# An antibody Fv against the ETV6 PNT domain

The starting design was an antibody Fv directed at the PNT domain of the bovine transcription factor ETV6. All structures and binding effects described here were computed rather than measured.

Target sequence: ALRMEEDSIRLPAHLRLQPMFWSRDDVAQWLKWAENEFSLRPIDSNTFEMNGKALLLLTKEDFRYRSPHSGDVLYELLQHILKQR

Starting design: VH: QVQLVQSGAEVKKPGASVKVSCKASGYTSTNYLINWMRQAPGQGLEWMGWIDLYNGDTTYADKFQGRVTFTLDTSISTAYMELSRLRSDDTAVYYCARTHRILPFLGSGKWGQGTLVTVSS VL: DVVMTQSPLSLPVTLGQPASISCRSSQSLLSSSDSNLLHWYLQKPGQSPQLLIYLGYIQKWGVPDRFSGSGSGTDFTLKISRVEAEDVGVYYCMQARQLPYTFGQGTKLEIK

This is the structural model for those sequences.
């Protein structure tokens, strides 16, 4: 059980930078990747028009507000990525 | 989109082994696991463990440790579950399901169609 | 192991009426990020289980709006606002918080 919290996520090569260094394009690509990875409802690229630094300032509630159907998944995913770095 | 197609039904005698295949097609990721579950006739679902599709690492539920082995043939996108020393109470439909390492049972986690294994004398 | 207890185990419902299924876990299913690692599946007659609701309340892409999930921690509810004939089957809750992953006993929904 606790093993799952220690597992690292395997990101595509172009997203292996720390999220702090993601460009706006990187964030958009991350959204598209997450959509496919988790079979999410389509996520409008305009939902998070920001770079990684800005993304990291958002709370779970901000994710939920911007993306009611996928925000929790995206937030969990981002937290997991941050833990492994 | 993603399909998991399992091998056909099997009839086995107690003490034998069975090997069920699960062939994946469609979108894939290095973060996917193949989980195995079973469902005895008229009963609920029981998780048996998983295999990591990227590196082949396995995790087995304690109940099955020592009797079950999961393997992969990545060249044909197929996972296998082998259960040994079969008993009559191993009679069940066996399912494979693809899940995500980080958020378990999310992703395109459609289950295979199931494989009936009947263990009788 | 986390024990998942569903009620009722048998649920006869008149077409068009609401249905409610309860699921209780022996331990909290909240992640460190306050997400409930609890999923709901439907197994229609003769079919494999299919995911309906994940993380306690989020509908899987393609699932009708009449299905909703609620609850947190240890107590969860699946609701069907108006039961249709295609909703017949066995509903399972499943926890993904810790190994081994475990399922409730199932709730068989039937049209009476």
């Amino acid at each position: 059980a606790l093993r799952m919290e220690e597992d690292s996520i395997r990101l595509p090569a172009h997203l292996r930078l720390q999220p702090m260094f993601w460009s706006r394009d990187d964030v958009a690509q991350w959204l598209k990747w997450a959509e496919n990875e988790f079979s999410l409802r389509p996520i409008d690229s305009n939902t998070f028009e920001m770079n990684g630094k800005a993304l990291l300032l958002l709370t779970k509630e901000d994710f939920r507000y911007r993306s009611p159907h996928s925000g929790d998944v995206l937030y969990e995913l981002l937290q997991h990525i941050l833990k492994q770095r | 989109q993603v399909q998991l197609v399992q091998s056909g039904a099997e009839v086995k005698k107690p003490g034998a082994s069975v090997k069920v295949s699960c062939k994946a097609s469609g979108y894939t990721s290095t973060n996917y696991l193949i989980n195995w579950m079973r469902q005895a006739p008229g009963q609920g679902l029981e998780w048996m463990g998983w295999i990591d599709l990227y590196n082949g690492d396995t995790t087995y539920a304690d109940k099955f440790q020592g009797r079950v082995t999961f393997t992969l043939d990545t060249s044909i996108s197929t996972a296998y579950m082998e259960l040994s020393r079969l008993r009559s109470d191993d009679t069940a439909v066996y399912y494979c399901a693809r899940t995500h390492r980080i958020l378990p049972f999310l992703g395109s986690g459609k289950w295979g169609q199931g494989t009936l294994v009947t263990v009788s004398s | 192991d986390v024990v998942m207890t569903q009620s009722p185990l048998s649920l006869p419902v008149t077409l068009g009426q609401p249905a409610s299924i309860s699921c209780r876990s022996s331990q909290s299913l909240l992640s460190s990020s306050d997400s409930n690692l609890l999923h709901w599946y439907l197994q229609k007659p003769g079919q494999s289980p299919q995911l309906l609701i994940y993380l306690g309340y989020i509908q899987k892409w393609g699932v009708p709006d009449r299905f909703s999930g609620s609850g947190s921690g240890t107590d969860f509810t699946l609701k069907i606002s108006r039961v249709e004939a295609e909703d017949v089957g066995v509903y399972y809750c499943m926890q993904a918080r810790q190994l081994p992953y475990t399922f409730g006993q199932g709730t068989k929904l039937e049209i009476k």

Numbering runs sequentially along each chain. Heavy CDR-H1 lay against target E37 and R10, while CDR-H3 placed heavy H100, I102 and L103 among target I9, F38, V73 and H80. Light CDR-L1 hydrogen-bonded to target K60, E76 and K83, and CDR-L2 met target D72, R41 and P42.

## Heavy I to Y at position 102

Taken alone, this candidate was predicted to bind far less tightly than the starting design. Isoleucine had rested against target D7, I9 and H80. Tyrosine left D7, reached target F38 and hydrogen-bonded to target E76 and H80, but heavy T30 and Y54 lost contacts with target R10. Accommodating the larger ring may have cost more than its bonds returned.

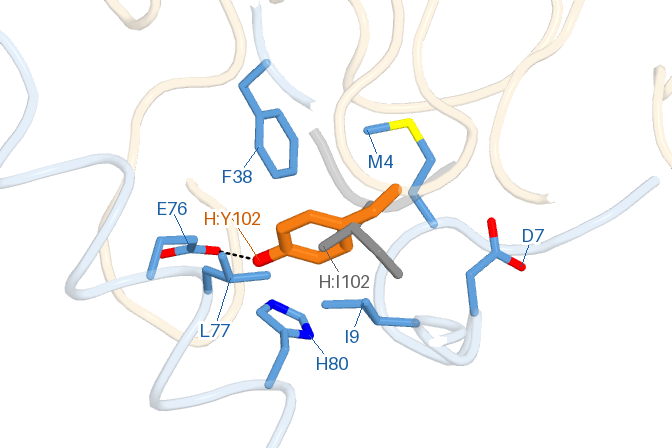
Heavy I to Y at position 102, with the old side chain gray, the new one orange and target residues, including I9, E76 and H80, blue. These views use one predicted model apiece and draw its polar contacts as dashes; the description keeps to bonds found in a majority of the models.

## Light S to N at position 35, K to P at 60 and A to S at 96

With these mutations, binding was expected to stay about level, and the starting design remained the running best. Light N35 kept serine's hydrogen bond to target K60 but lost target E76. Light P60 and S96, at positions previously without steady contacts, only grazed the target.

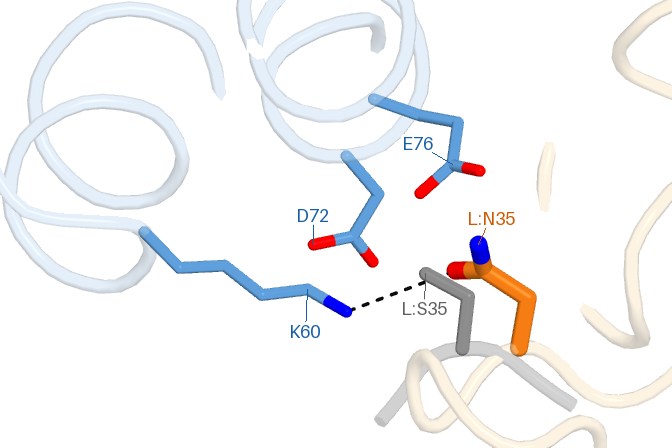
Light S to N at position 35, with target K60, D72 and E76.

## Light S to T at position 33

This mutation slightly tightened the predicted grip and was carried forward. Threonine preserved the backbone hydrogen bond to target K60, added a hydrogen bond to target E76 and leaned on target Q79. It retains serine's hydroxyl and adds a methyl group, which plausibly suited this polar helical surface.

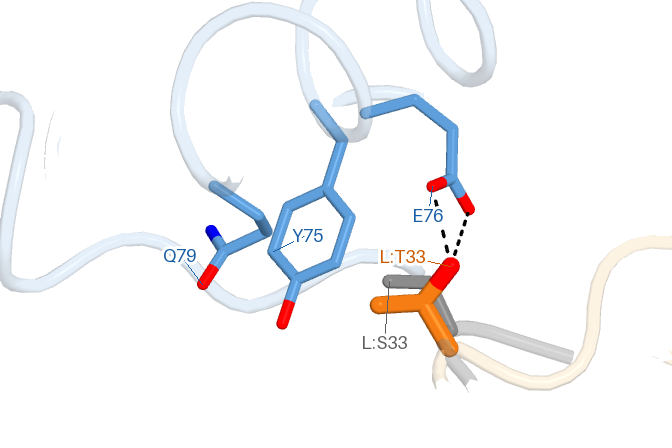
Light S to T at position 33, with target Y75, E76 and Q79.

## Heavy L to W at position 106

For predicted binding, this mutation was detrimental. Leucine had lain against target F38, whereas tryptophan found no steady partner. The pose shifted, and light Y57 lost hydrogen bonds to target R64 and D72. The indole was probably too bulky for the space.

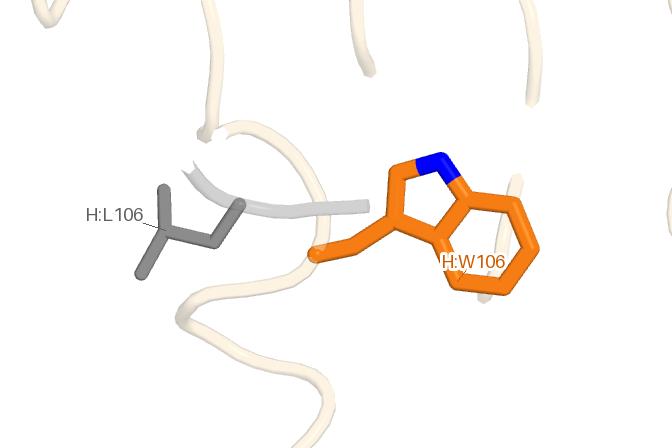
Heavy L to W at position 106, with the old binder overlaid on the new pose and no target residue near enough to draw.

## Light D to W at position 34

Against the running best, this candidate lost on predicted affinity. Aspartate had bonded to target K60 through its backbone. Tryptophan instead touched target E5, V73, E76 and H80, while light T33 and S35 lost their hydrogen bonds to E76. The ring apparently displaced useful polar contacts.

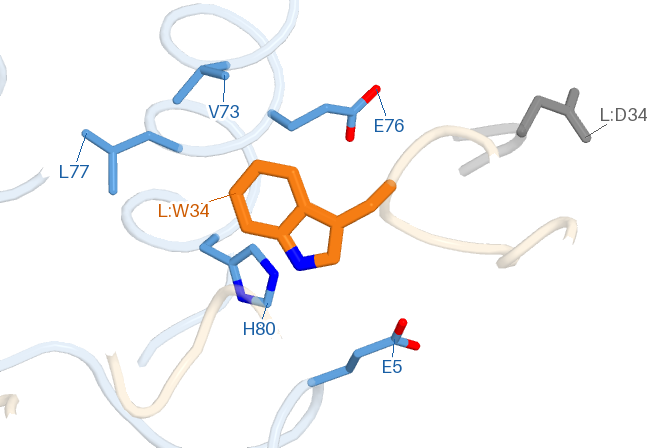
Light D to W at position 34, with target E5, V73, E76 and H80 and the old binder overlaid on the new pose.

## Heavy I to L at position 102 and G to P at 107, light L to Y at 37

The computed verdict was little change, and the mutations were set aside. Heavy L102 kept target I9 and H80, lost D7 and added a backbone hydrogen bond to H80. Heavy P107 gave up glycine's faint contacts, and light Y37 newly brushed target E76. The pose also shifted, obscuring individual effects.

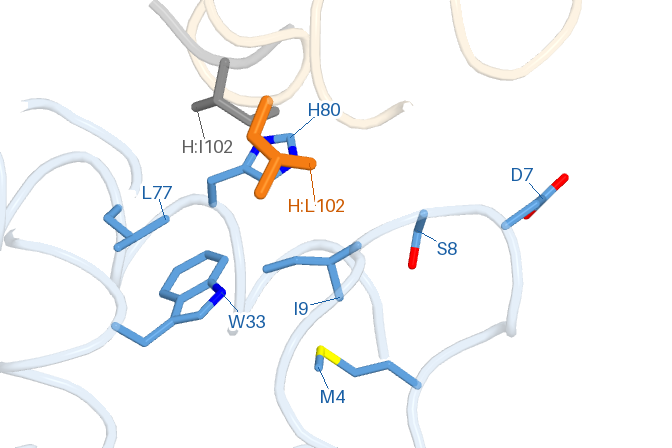
Heavy I to L at position 102, with target D7, I9 and H80.

## Heavy R to V at position 101

On its own, this mutation was predicted to weaken binding. Arginine had formed a salt bridge with target D7 and lain against target R10 despite their like charges. Valine touched only target R3. Losing the salt bridge and packing may have outweighed any relief from repulsion.

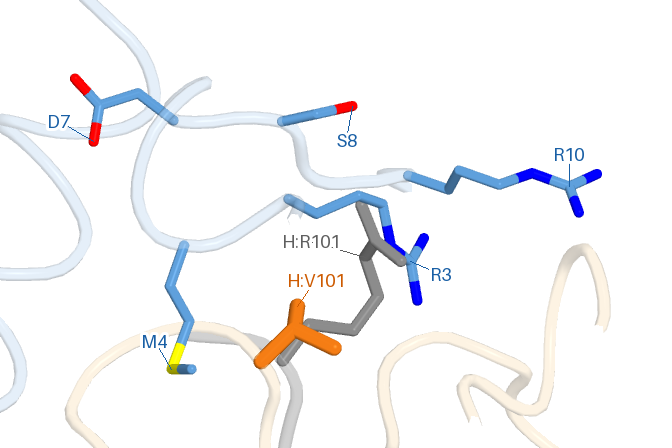
Heavy R to V at position 101, with target R3, D7 and R10.

## Heavy H to F at position 100

Once this mutation was made, binding was expected to fall far below the running best. Histidine had nestled against target I9, E37 and F38 and hydrogen-bonded to E37. The candidate could not be placed reliably, so its contacts were unknown. Phenylalanine's inability to supply that hydrogen bond was one possible cause.

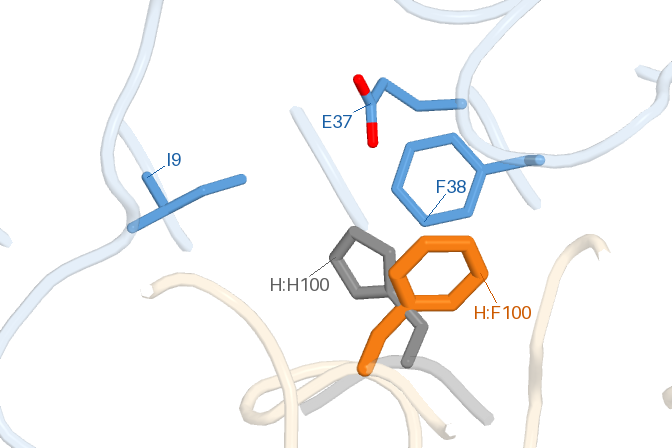
Heavy H to F at position 100, with target I9, E37 and F38.

## Heavy H to N at position 100

Asparagine at the same position left the modelled grip about as it was, and histidine stayed. Although the pose shifted, asparagine still hydrogen-bonded to target E37 and touched target F38. Set beside phenylalanine, this suggested that a hydrogen-bond donor mattered more here than a ring.

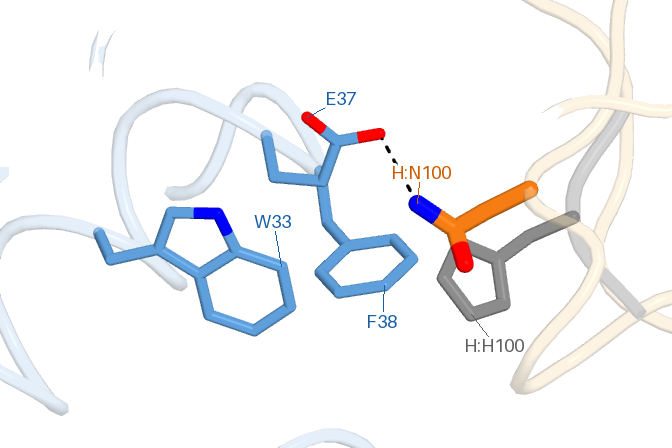
Heavy H to N at position 100, with target W33, E37 and F38 and the old binder overlaid on the new pose.

## Heavy Y to Q at position 27

For binding, this mutation was predicted to be detrimental. Tyrosine had covered target N36 and E37 and hydrogen-bonded to E37. Glutamine made no lasting contact, the pose moved, and heavy S29 and T30 lost bonds to target E37 and R10, respectively. The ring may have helped position CDR-H1.

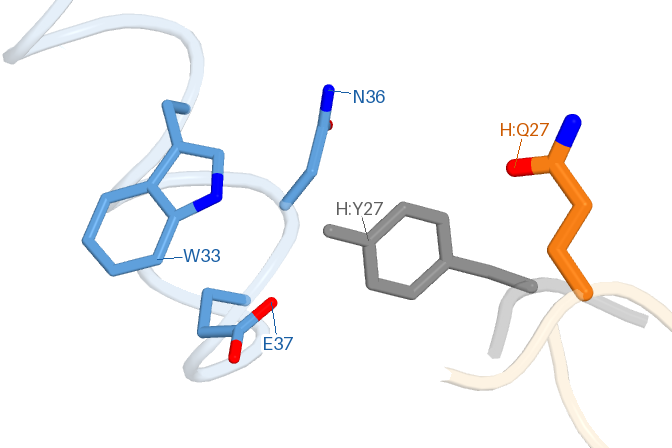
Heavy Y to Q at position 27, with target W33, N36 and E37.

## Heavy S to K at position 108

This candidate roughly tied with the running best on predicted affinity and was not kept. Serine had skimmed target F38 and S39. The longer lysine lay against S39 and bonded to the backbone of target N36, but heavy Y27 lost its contacts with target N36 and E37, perhaps cancelling the gain.

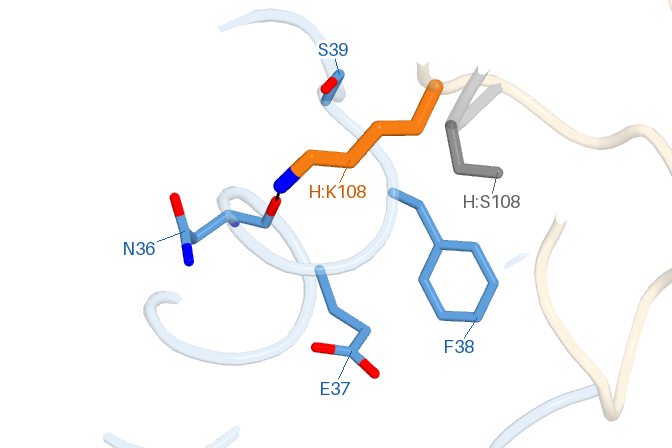
Heavy S to K at position 108, with target N36, E37, F38 and S39.

## Heavy G to P at position 107, light S to D at 32

The computed verdict was beneficial, and both mutations joined the running best. Glycine had grazed target F38 and S39, and serine target E5, but neither replacement made a steady contact. Elsewhere, heavy I102, L103 and F105 gained packing against target F38, L77 and E76, respectively, while heavy Y27 lost contacts.

Proline restricts the backbone and may have helped shape CDR-H3, while aspartate may have suited nearby positive charge. Neither mutation was isolated, and the proline had already appeared in a neutral combination.

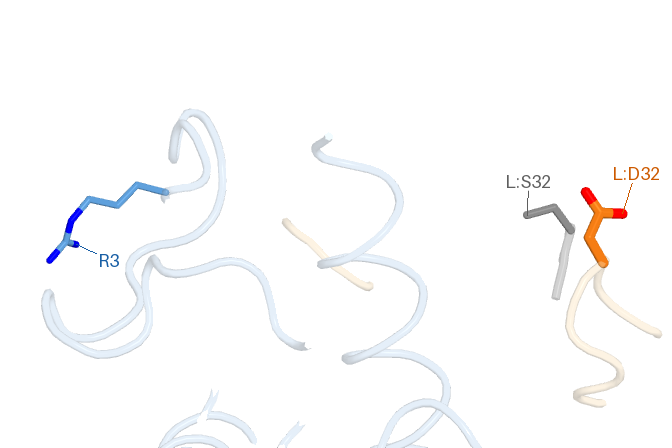
Light S to D at position 32, with target R3.

## Heavy I to L at position 102, light S to N at 31 and K to H at 60

Taken together, these mutations were predicted to tighten binding, and all were carried forward. Heavy L102 gave up target I9 and F38 but stayed against target H80 and gained a backbone hydrogen bond to it. Light N31 turned a faint contact with target E76 into a hydrogen bond. Light H60, like the lysine, only brushed target R41.

Heavy L103 also gained packing against target H80, and light T33 against target Y75 and Q79. A closer fit along this helix was a plausible explanation, though no single mutation could be credited.

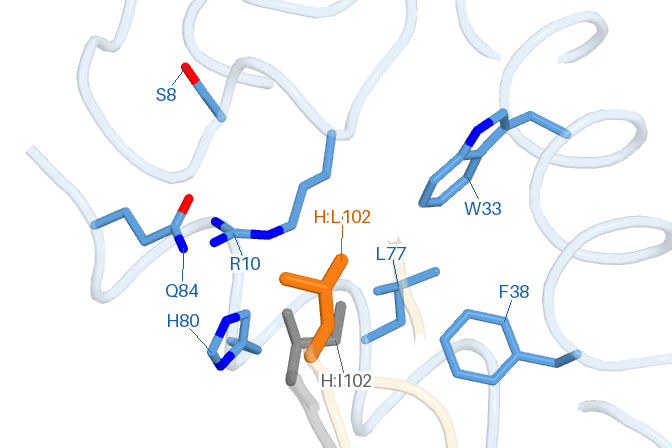
Heavy I to L at position 102, with target F38, L77 and H80.

## Light S to Q at position 35 and Y to F at 54

With this pair, binding was expected to decrease slightly. Light Q35 kept a hydrogen bond to target E76 but exchanged target K60 for D72. Light F54, lacking the hydroxyl, lost the bond to target H69's backbone and rested on target V73. Light N31 and heavy L102 also lost hydrogen bonds, so the new contacts may not quite have compensated.

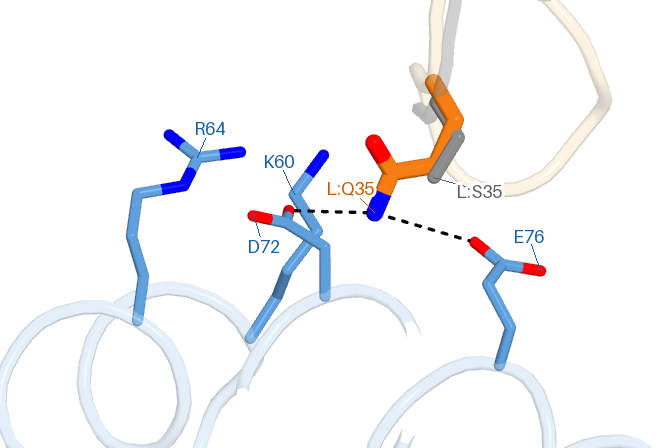
Light S to Q at position 35, with target K60, R64, D72 and E76.

## Light D to Y at position 34

This mutation left the predicted grip essentially unchanged, and aspartate was retained. Both residues bonded to target K60 through their backbone, which probably explained the tolerance. Unlike tryptophan earlier, tyrosine spared the neighbouring bonds to target E76.

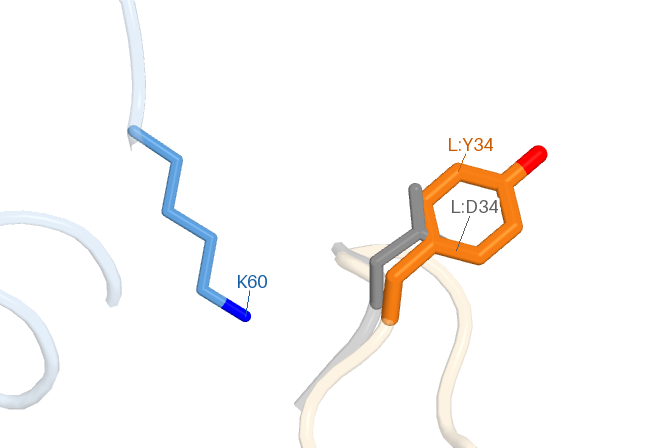
Light D to Y at position 34, with target K60.

## Light T to Y at position 33 and W to Y at 61

For modelled binding, this pair was detrimental. Light Y33 kept contacts with target K60, Y75 and Q79, but merely touched target E76 where threonine had hydrogen-bonded. Light Y61 held target R41 but lost P42. A salt bridge that light D32 had by then formed with target K83 also disappeared. Either mutation could have been responsible.

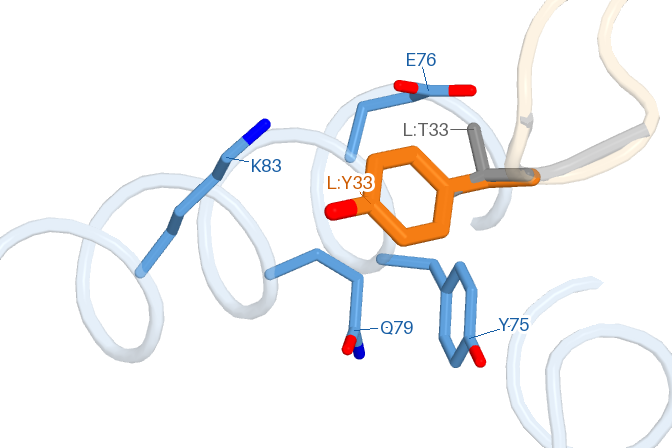
Light T to Y at position 33, with target Y75, E76, Q79 and K83.

## The final design

The overall best combined heavy L102 and P107 with light N31, D32, T33 and H60. It was predicted to bind far better than the starting design, with a confidently modelled interface.

Final design: VH: QVQLVQSGAEVKKPGASVKVSCKASGYTSTNYLINWMRQAPGQGLEWMGWIDLYNGDTTYADKFQGRVTFTLDTSISTAYMELSRLRSDDTAVYYCARTHRLLPFLPSGKWGQGTLVTVSS VL: DVVMTQSPLSLPVTLGQPASISCRSSQSLLNDTDSNLLHWYLQKPGQSPQLLIYLGYIQHWGVPDRFSGSGSGTDFTLKISRVEAEDVGVYYCMQARQLPYTFGQGTKLEIK

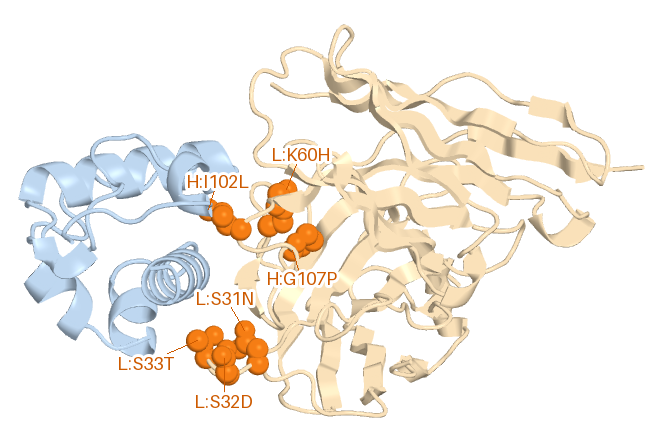
The whole final complex, with the target pale blue, the binder pale orange and side chains that differ from the start as orange spheres.

## What this target wants from a binder

The predictions favored a hydrophobic CDR-H3 patch bordered by polar contacts. Leucines at heavy 102, 103 and 106 covered target F38, V73, L77 and H80. Beside them, heavy 100 appeared to need a hydrogen-bond donor for target E37, with histidine or asparagine serving.

On the light chain, the predictions favored compact polar residues at 31, 33 and 35 around target E76, with aspartate at 32 facing target K83 and the backbone of 33 and 34 holding target K60. Aromatic light Y57 and W61 extended the interface to target R64, D72, R41 and P42.

The predictions argued against tyrosine at heavy 102, tryptophan at heavy 106 or light 34, and phenylalanine at heavy 100. They also favored keeping heavy Y27 and R101, although neither held a steady contact in the final complex. Added contacts tended not to pay when they displaced existing hydrogen bonds.